Biochemist: The target is a hemerythrin-like domain-containing protein from Caulobacter, possibly just one domain of it: MHSEAVWRGPRPDPELSVEELADELFENHAILMDSVTDILVDVRVLAARRTAKDPIVEALATGLARLKAELAAHLGNETRLVLSRRMPGRGPGWTAVAPELRAEHDRLRQQAKALIGLATTPRHGPCTRAIAQRLERLRLDFEEDLFVEERIALPRILAVHIGA

The starting design is a 70-residue minibinder: SPMNRGLGRFLLSLSEEDLAADPGLREAVITYLASAVEGDPEVYTREELLAMSAAELYRKVKERYERSQR

Modelled complex:
């Protein structure tokens, strides 16, 4: 919870409409999904090329597949929340959904950290070290996306009704 | 609309397997495709979309996204 108050990463243009902000949110979600998918594909190729199973590479593949699936479901939940603002009636506001979404974010953070720890195991060579570097970039990108969506995007989007 | 472009981009980043496994993602795809888009020739009813497989829905997302890039 600390450090969010001192975070100074990029912020969305304050002049964006709610629709433009939602569009930027979806673009960032796509970038995150592409990144996880690309890493998973490369780890699966690495696992398939070994004549004997490497338990670390197998664990990375399994954990990345799980992260990808859970990230997709989480981002899909956020998509449903955003799309609810186009519907007649009143969907839940940010205050109502924030505790659940923050808990999901924390779980995803822990999954990413666990994968980085696995990939940096000292007994492994350059291949898993390169994977660790890509996972660290993904983690940083995820943190930037989470800050923007929790502090800026979802509070604004879920406060209004978006026209057709 | 800006939101439709970004939504299509996100939905295309998912796999067919993701759509098949998660009703919420499938509903997001159906909502995207059911939205009327000025100038886009593809018009679907919700009933038509609900009858489609995950593979067919994914192909329709790709086609609409590619048209929107022109």
């Amino acid at each position: 919870m600390h450090s969010e108050a001192v975070w100074r990463g990029p912020r969305p243009d304050p002049e964006l409409s709610v629709e433009e902000l939602a569009d930027e949110l979806f673009e960032n979600h796509a970038i995150l999904m592409d990144s996880v998918t690309d890493i998973l594909v490369d780890v699966r190729v690495l696992a398939a090329r070994r004549t004997a199973k490497d338990p670390i590479v197998e664990a990375l593949a399994t954990g990345l597949a799980r992260l990808k699936a859970e990230l997709a479901a989480h981002l899909g939940n956020e998509t449903r929340l955003v799309l609810s603002r186009r519907m007649p009636g009143r969907g839940p506001g940010w205050t109502a959904v924030a505790p659940e979404l923050r808990a999901e974010h924390d779980r995803l953070r822990q999954q990413a950290k666990a994968l980085i720890g696995l990939a940096t195991t000292p007994r492994h060579g350059p291949c898993t070290r390169a994977i660790a570097q890509r996972l660290e970039r993904l983690r940083l990108d995820f943190e930037e996306d989470l800050f923007v969506e929790e502090r800026i995007a979802l509070p604004r989007i879920l406060a209004v009704h978006i026209g057709a | 609309s800006p939101m439709n472009r970004g939504l299509g981009r996100f939905l295309l980043s998912l796999s067919e397997e993701d759509l098949a496994a998660d009703p919420g993602l499938r509903e997001a795809v159906i909502t995207y495709l059911a939205s009327a888009v000025e100038g886009d020739p593809e018009v679907y009813t919700r009933e038509e979309l609900l009858a489609m497989s995950a593979a067919e829905l994914y192909r329709k997302v790709k086609e609409r996204y590619e048209r929107s890039q022109r």

Where does it sit?

Structural biologist: On a helical surface, where target Phe26, Ala30, Met33, Leu75 and Leu83 form a nonpolar patch bordered by charged residues such as Asp23, Glu27 and Arg86. The binder's first helix makes most of the contacts. All structures and binding outcomes here are computed, not measured. Each mutant is compared with the parent, the best design so far.

Biochemist: What comes of methionine 3 to serine, phenylalanine 10 to leucine and serine 13 to valine, in that helix?

Structural biologist: Predicted affinity decreases sharply, and the binder has no reliable placement. Met3 lay against target Ala22, Phe26 and Arg86, Phe10 against Phe26, His29, Ala30 and Leu75, and Ser13 against Ala30. Shrinking two large hydrophobic side chains probably removes too much packing.

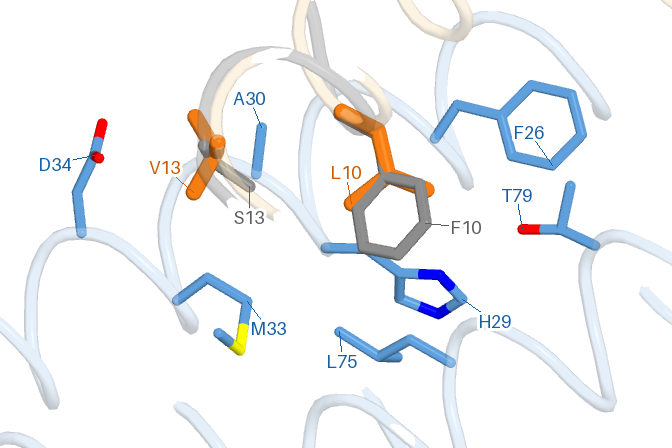
Phenylalanine 10 to leucine and serine 13 to valine near target Phe26 and Ala30, with old side chains gray, new ones orange and target residues blue. Dashes in these pictures mark polar contacts in a single prediction; the text follows the consensus of the predictions, so the two can differ.

Biochemist: And asparagine 4 to aspartate with arginine 9 to lysine?

Structural biologist: This mutant comes out ahead in the prediction and becomes the parent. Position 4 turns its hydrogen bond with target Arg86 into a salt bridge, and binder Ser1 gains a hydrogen bond to the same arginine. Lys9 keeps the packing against target Glu27 but loses Ala30 and the bridge to Asp34. The new charge pair plausibly outweighs those losses, though neither substitution appears alone.

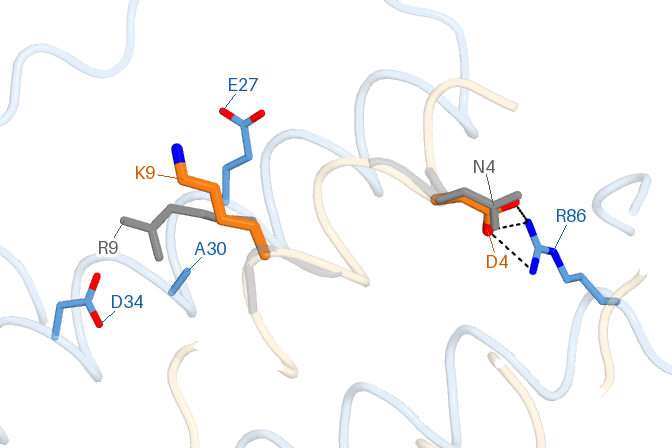
Arginine 9 to lysine and asparagine 4 to aspartate, with target Glu27, Asp34 and Arg86.

Biochemist: Phenylalanine 10 to lysine, plus serine 15 to aspartate in the following loop?

Structural biologist: Computed binding goes down steeply, leaving no trustworthy complex. Ser15 only grazed target Lys68, so the likelier cause is a charge where Phe10 covered nonpolar surface.

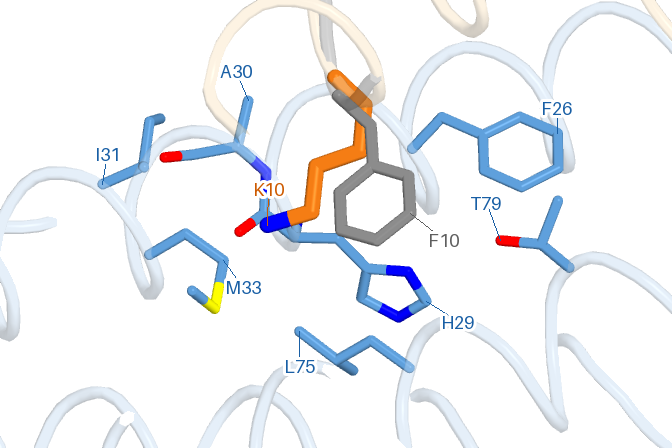
Phenylalanine 10 to lysine, overlaid on the parent's pose, near target Phe26 and Leu75.

Biochemist: What about serine 1 to phenylalanine and arginine 5 to proline?

Structural biologist: The mutant is predicted to bind far more weakly. Phe1 loses the hydrogen bond to target Arg86, and Pro5 cannot replace arginine's salt bridges to target Asp23 and Glu27. Binder Asp4 also ends up near target Asp23, where repulsion is likely.

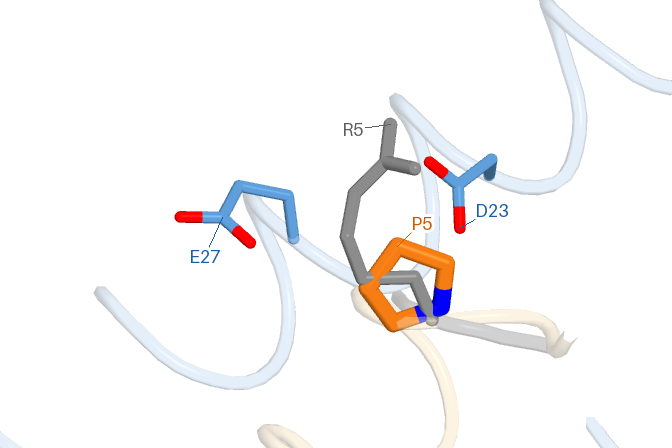
Arginine 5 to proline beside target Asp23 and Glu27.

Biochemist: Serine 1 to aspartate with glycine 6 to histidine?

Structural biologist: That falls far behind in the prediction. His6 keeps glycine's backbone hydrogen bond to target Asp23 and adds contacts with Asp23, Phe26 and Glu27. However, position 1 lets go of target Arg86, and Arg5 loses its bridge to target Glu27. Bulk at position 6 may shift a closely seated helix.

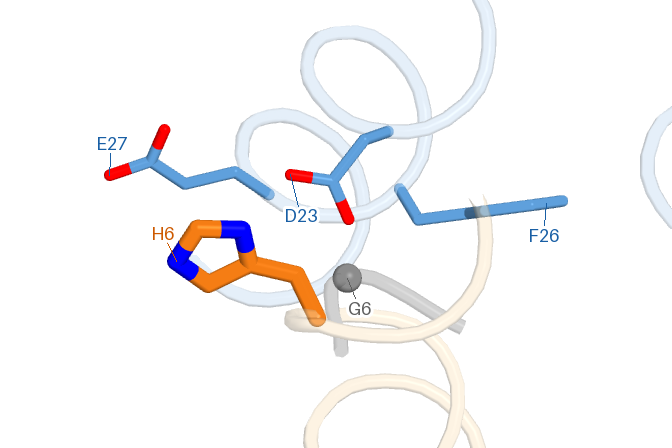
Glycine 6 to histidine with target Asp23, Phe26 and Glu27.

Biochemist: How about aspartate 4 to asparagine, leucine 14 to valine and leucine 25 to phenylalanine?

Structural biologist: Predicted affinity decreases greatly. Target Arg86 loses both its salt bridge and its bond to binder Ser1, while the shorter Val14, in the loop, no longer reaches target Met33. Phe25, in the third helix, keeps target Ala72 and adds Gly76, apparently without compensating.

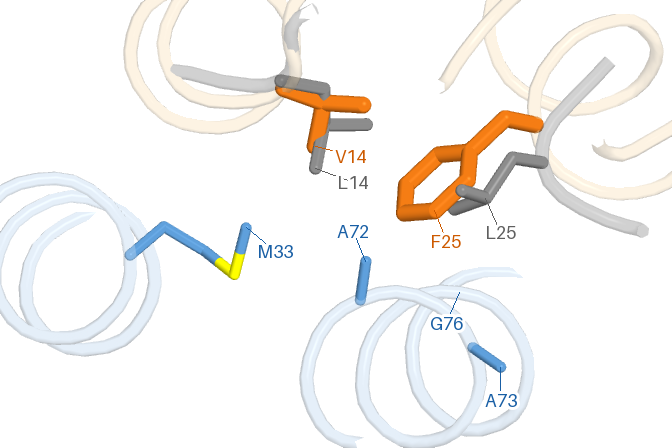
Leucine 25 to phenylalanine and leucine 14 to valine, with target Met33, Ala72 and Gly76.

Biochemist: Leucine 7 to tyrosine, phenylalanine 10 to leucine and serine 13 to alanine?

Structural biologist: Much weaker binding is predicted, with no dependable docking. Leu7 rested on target Phe26 and Leu83, one helical turn from Phe10. Enlarging one while shrinking the other may spoil their joint fit around target Phe26.

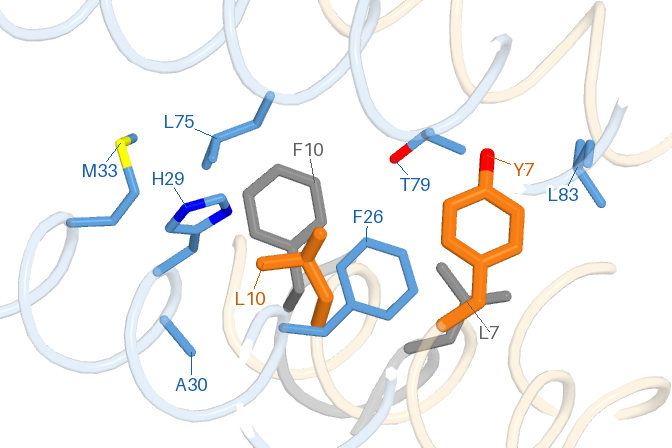
Phenylalanine 10 to leucine and leucine 7 to tyrosine, with target Phe26, Leu75 and Leu83.

Biochemist: And arginine 5 to lysine, glycine 6 to serine and leucine 7 to arginine?

Structural biologist: Computed binding goes far down, and the binder's position becomes uncertain. Lysine preserves the charge at position 5, so I suspect Arg7, charged where leucine met hydrophobic target residues. Ser6 might also crowd target Asp23.

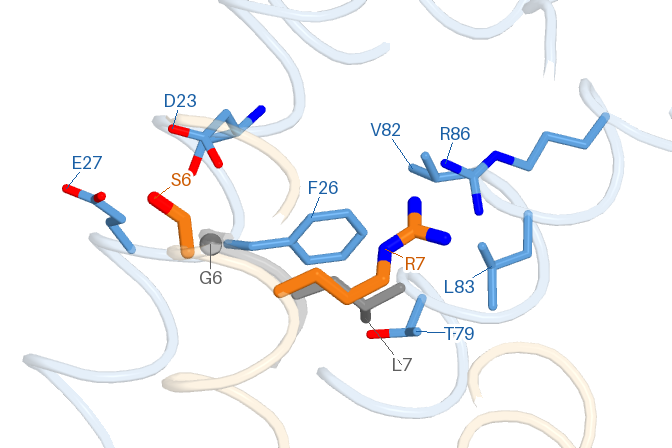
Leucine 7 to arginine and glycine 6 to serine, overlaid on the parent's pose, near target Asp23, Phe26 and Leu83.

Biochemist: What does leucine 7 to histidine do with phenylalanine 10 to tyrosine?

Structural biologist: The pair comes out far behind in the prediction. Both keep their old contacts, His7 adds target Thr79 and Val82, and Tyr10 hydrogen-bonds to the target backbone at Ala72 and Gly76. Burying polar groups strips away their water, which may cost more than these contacts repay.

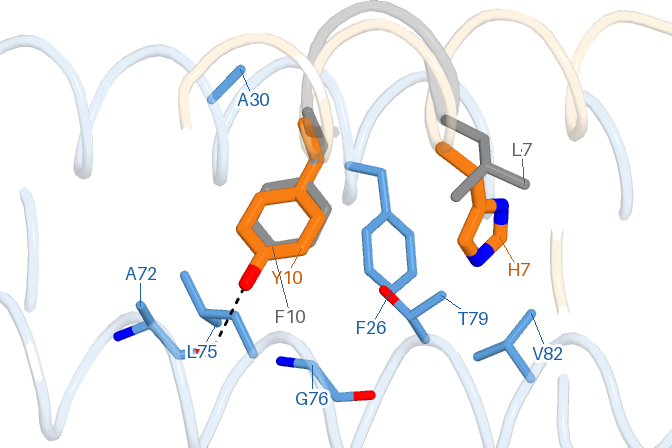
Phenylalanine 10 to tyrosine and leucine 7 to histidine, with target Phe26, Ala72 and Gly76.

Biochemist: Leucine 7 to arginine and phenylalanine 10 to aspartate?

Structural biologist: Predicted affinity decreases drastically, and no credible arrangement emerges. Both side chains that flanked target Phe26 are now charged, presumably a poor match for the nonpolar patch.

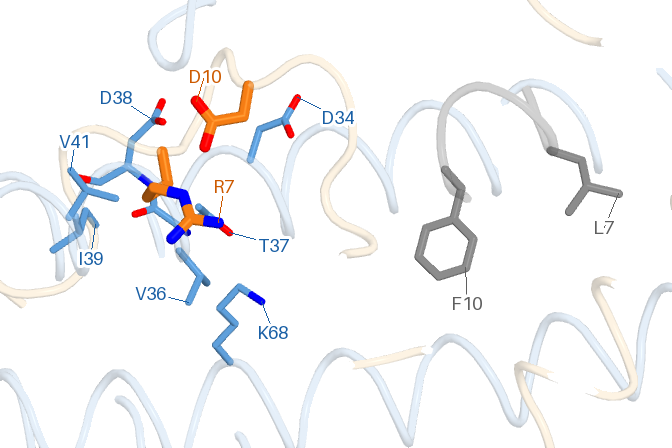
Phenylalanine 10 to aspartate and leucine 7 to arginine, overlaid on the parent's pose, with target Asp34, Thr37 and Lys68.

Biochemist: Methionine 3 to phenylalanine, glycine 6 to alanine and alanine 28 to methionine?

Structural biologist: This mutant is predicted to bind much more weakly. Phe3 adds target Phe26 and Leu83, and Met28, in the third helix, spreads from target Thr79 to Gly76 and Arg80. But target Asp23 loses its hydrogen bond to position 6 and its bridge to binder Arg5, and target Arg86 loses binder Ser1. The extra packing seems not to cover those polar losses.

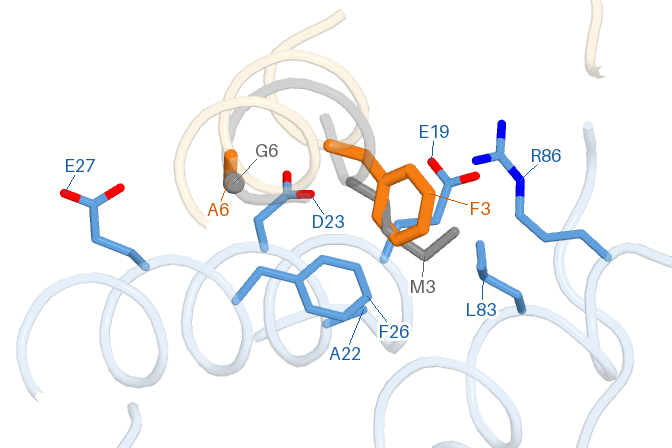
Methionine 3 to phenylalanine and glycine 6 to alanine, with target Asp23, Phe26 and Arg86.

Biochemist: What if glycine 6 to alanine comes with proline 2 to aspartate?

Structural biologist: Computed binding again goes down sharply, and the same polar links vanish. Pro2, just before the first helix, lay against target Glu19 and Glu20, whereas Asp2 sits near the like charge of target Asp23. Repulsion may contribute, and the repeated losses suggest that even a methyl group at position 6 disturbs the fit.

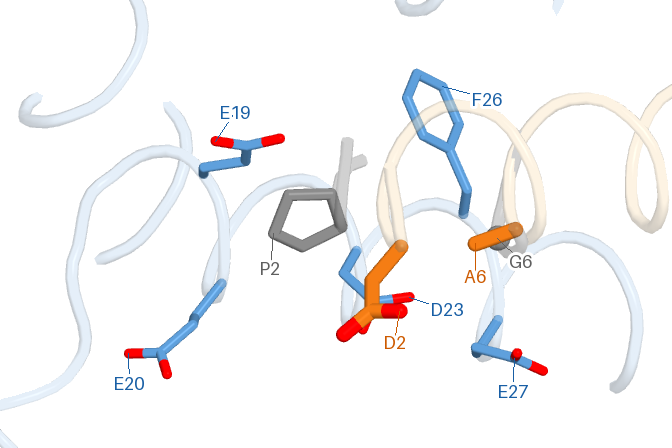
Glycine 6 to alanine and proline 2 to aspartate, with target Glu19, Glu20 and Asp23.

Biochemist: Arginine 5 to tyrosine with leucine 25 to phenylalanine?

Structural biologist: The prediction puts it far behind. Tyr5 leans on target Glu27 but forms neither of arginine's salt bridges. Phe25 again adds target Gly76, while neighboring Gly24 loses its backbone hydrogen bond to target Arg80. Either substitution could be responsible.

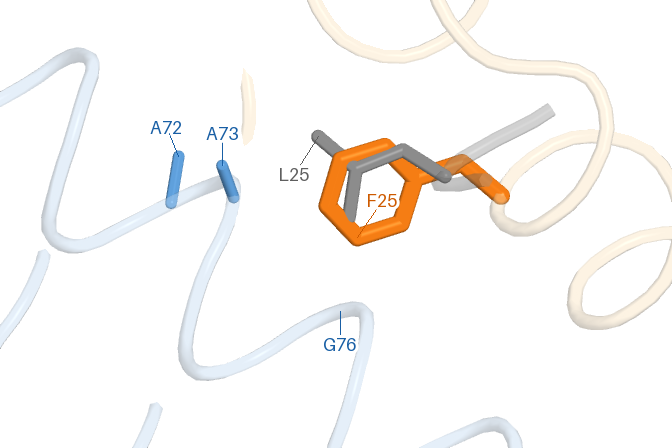
Leucine 25 to phenylalanine beside target Ala72, Ala73 and Gly76.

Biochemist: And the binder's serine 13 to isoleucine, glutamate 27 to histidine and alanine 28 to methionine?

Structural biologist: Predicted affinity decreases steeply, without a reliable structure to inspect. The old residues touched target Ala30, Arg80 and Thr79, respectively. Added bulk in two helices might prevent seating, but the contacts cannot settle that.

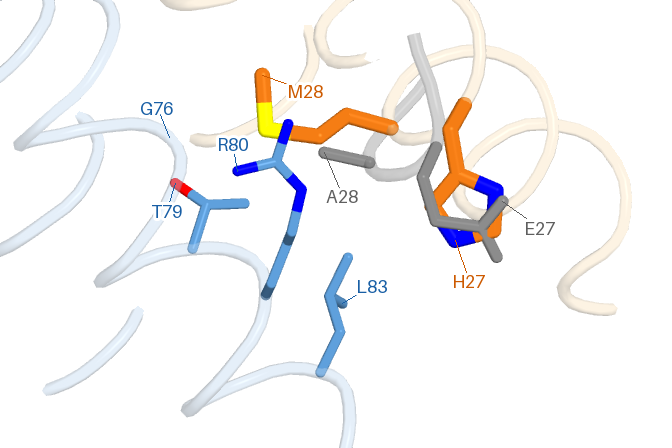
Alanine 28 to methionine and glutamate 27 to histidine, with target Thr79 and Arg80.

Biochemist: Methionine 3 to tryptophan and arginine 5 to tyrosine?

Structural biologist: Computed binding goes down. Trp3 keeps methionine's contacts and adds target Asp23, Phe26 and Leu83, but Tyr5 merely brushes target Asp23. Losing the salt bridges may outweigh the larger ring's packing.

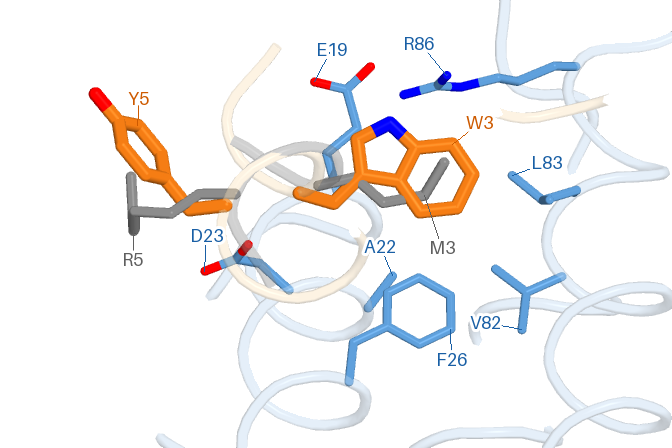
Methionine 3 to tryptophan and arginine 5 to tyrosine, with target Asp23, Phe26 and Arg86.

Biochemist: How about alanine 28 to leucine and tyrosine 44 to phenylalanine?

Structural biologist: Predicted affinity increases, and both substitutions carry forward. Leu28 meets target Thr79, as alanine did, while loop position 44 has no consistent target contact before or after. Binder Phe10 trades target Met33 for Gly76, and Ser15 gains a hydrogen bond to target Lys68. Leucine may fill the space by Thr79 better, though Phe44 could act through the binder's fold.

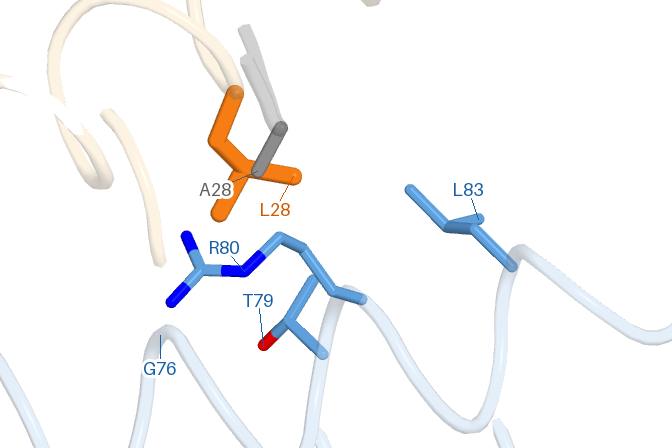
Alanine 28 to leucine near target Gly76, Thr79 and Arg80.

Biochemist: Leucine 7 to glutamate with leucine 28 to phenylalanine?

Structural biologist: It is predicted to bind far more weakly and cannot be placed with confidence. Glutamate would bring a charge against target Phe26 and Leu83, the probable problem, although Phe28 may also be too bulky beside target Thr79.

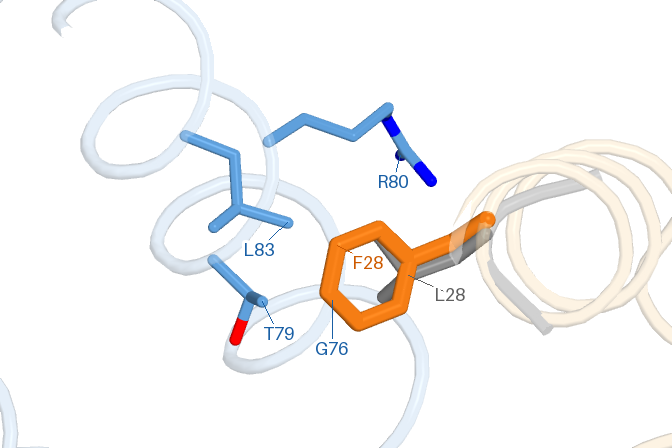
Leucine 28 to phenylalanine, overlaid on the parent's pose, near target Thr79 and Leu83.

Biochemist: Leucine 14 to isoleucine, glycine 24 to alanine and tyrosine 58 to arginine?

Structural biologist: This mutant is predicted to bind more tightly and becomes the parent. Ile14 gives up target Met33 and Ala72, but binder Phe10 and Ser13 now reach Met33. Ala24 retains the backbone hydrogen bond to target Arg80 and may steady the third helix, since alanine favors helices more than glycine does. Position 58, in the fifth helix, has no lasting target contact either way. No single substitution can take the credit.

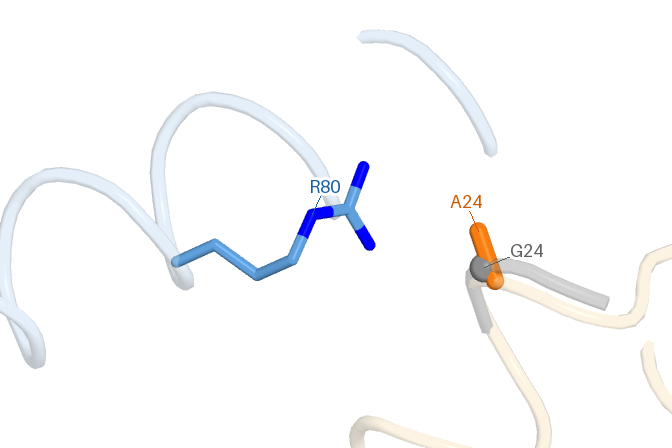
Glycine 24 to alanine beside target Arg80.

Biochemist: And arginine 5 to threonine with phenylalanine 10 to serine?

Structural biologist: It comes out behind in the prediction. Arg5 only skims target Asp23 in this parent, and Thr5 does little more. Ser10 keeps target Phe26 but loses His29, Ala30, Met33, Leu75 and Gly76, which likely explains the decline. The contacts don't explain why it is milder than in other Phe10 mutants.

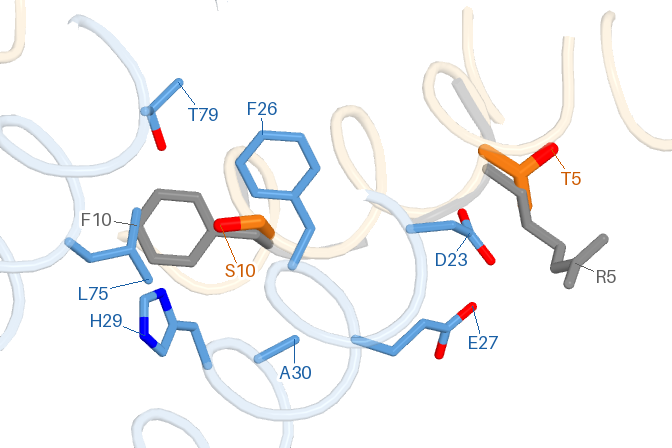
Phenylalanine 10 to serine and arginine 5 to threonine, with target Asp23, Phe26 and Leu75.

Biochemist: Which design is best overall?

Structural biologist: The current parent, carrying Asp4, Lys9, Ile14, Ala24, Leu28, Phe44 and Arg58, is predicted to bind far more tightly than the start. Its sequence is: SPMDRGLGKFLLSISEEDLAADPALRELVITYLASAVEGDPEVFTREELLAMSAAELRRKVKERYERSQR

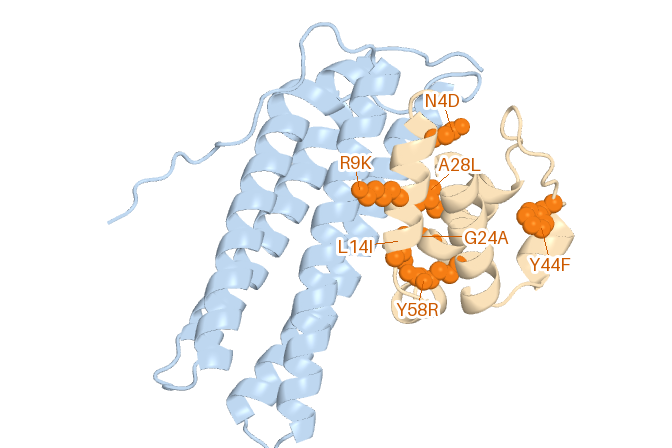
The whole final complex, with the target pale blue, the binder pale orange and side chains that differ from the start as orange spheres.

Biochemist: So what does this target want from a binder?

Structural biologist: The predictions favor a hydrophobic face of Met3, Leu7 and Phe10 around target Phe26, with Leu25 and Leu28 covering target Ala72, Gly76 and Thr79. They favor glycine at position 6, close against target Asp23. At the rim they favor complementary partners: binder Ser1 and Asp4 for target Arg86, Lys9 for target Glu27, Ser15 and Asp18 for target Lys68, and Glu17 for target Arg44.

Because the substitutions come in groups, rules for single positions remain inferences. Still, the predictions argue against charged or polar residues at 7 and 10, shrinking Phe10, enlarging Gly6, replacing Arg5, and placing acids near target Asp23. Larger aromatics at 3 or 25 add contacts, yet every mutant carrying one comes out behind in the prediction.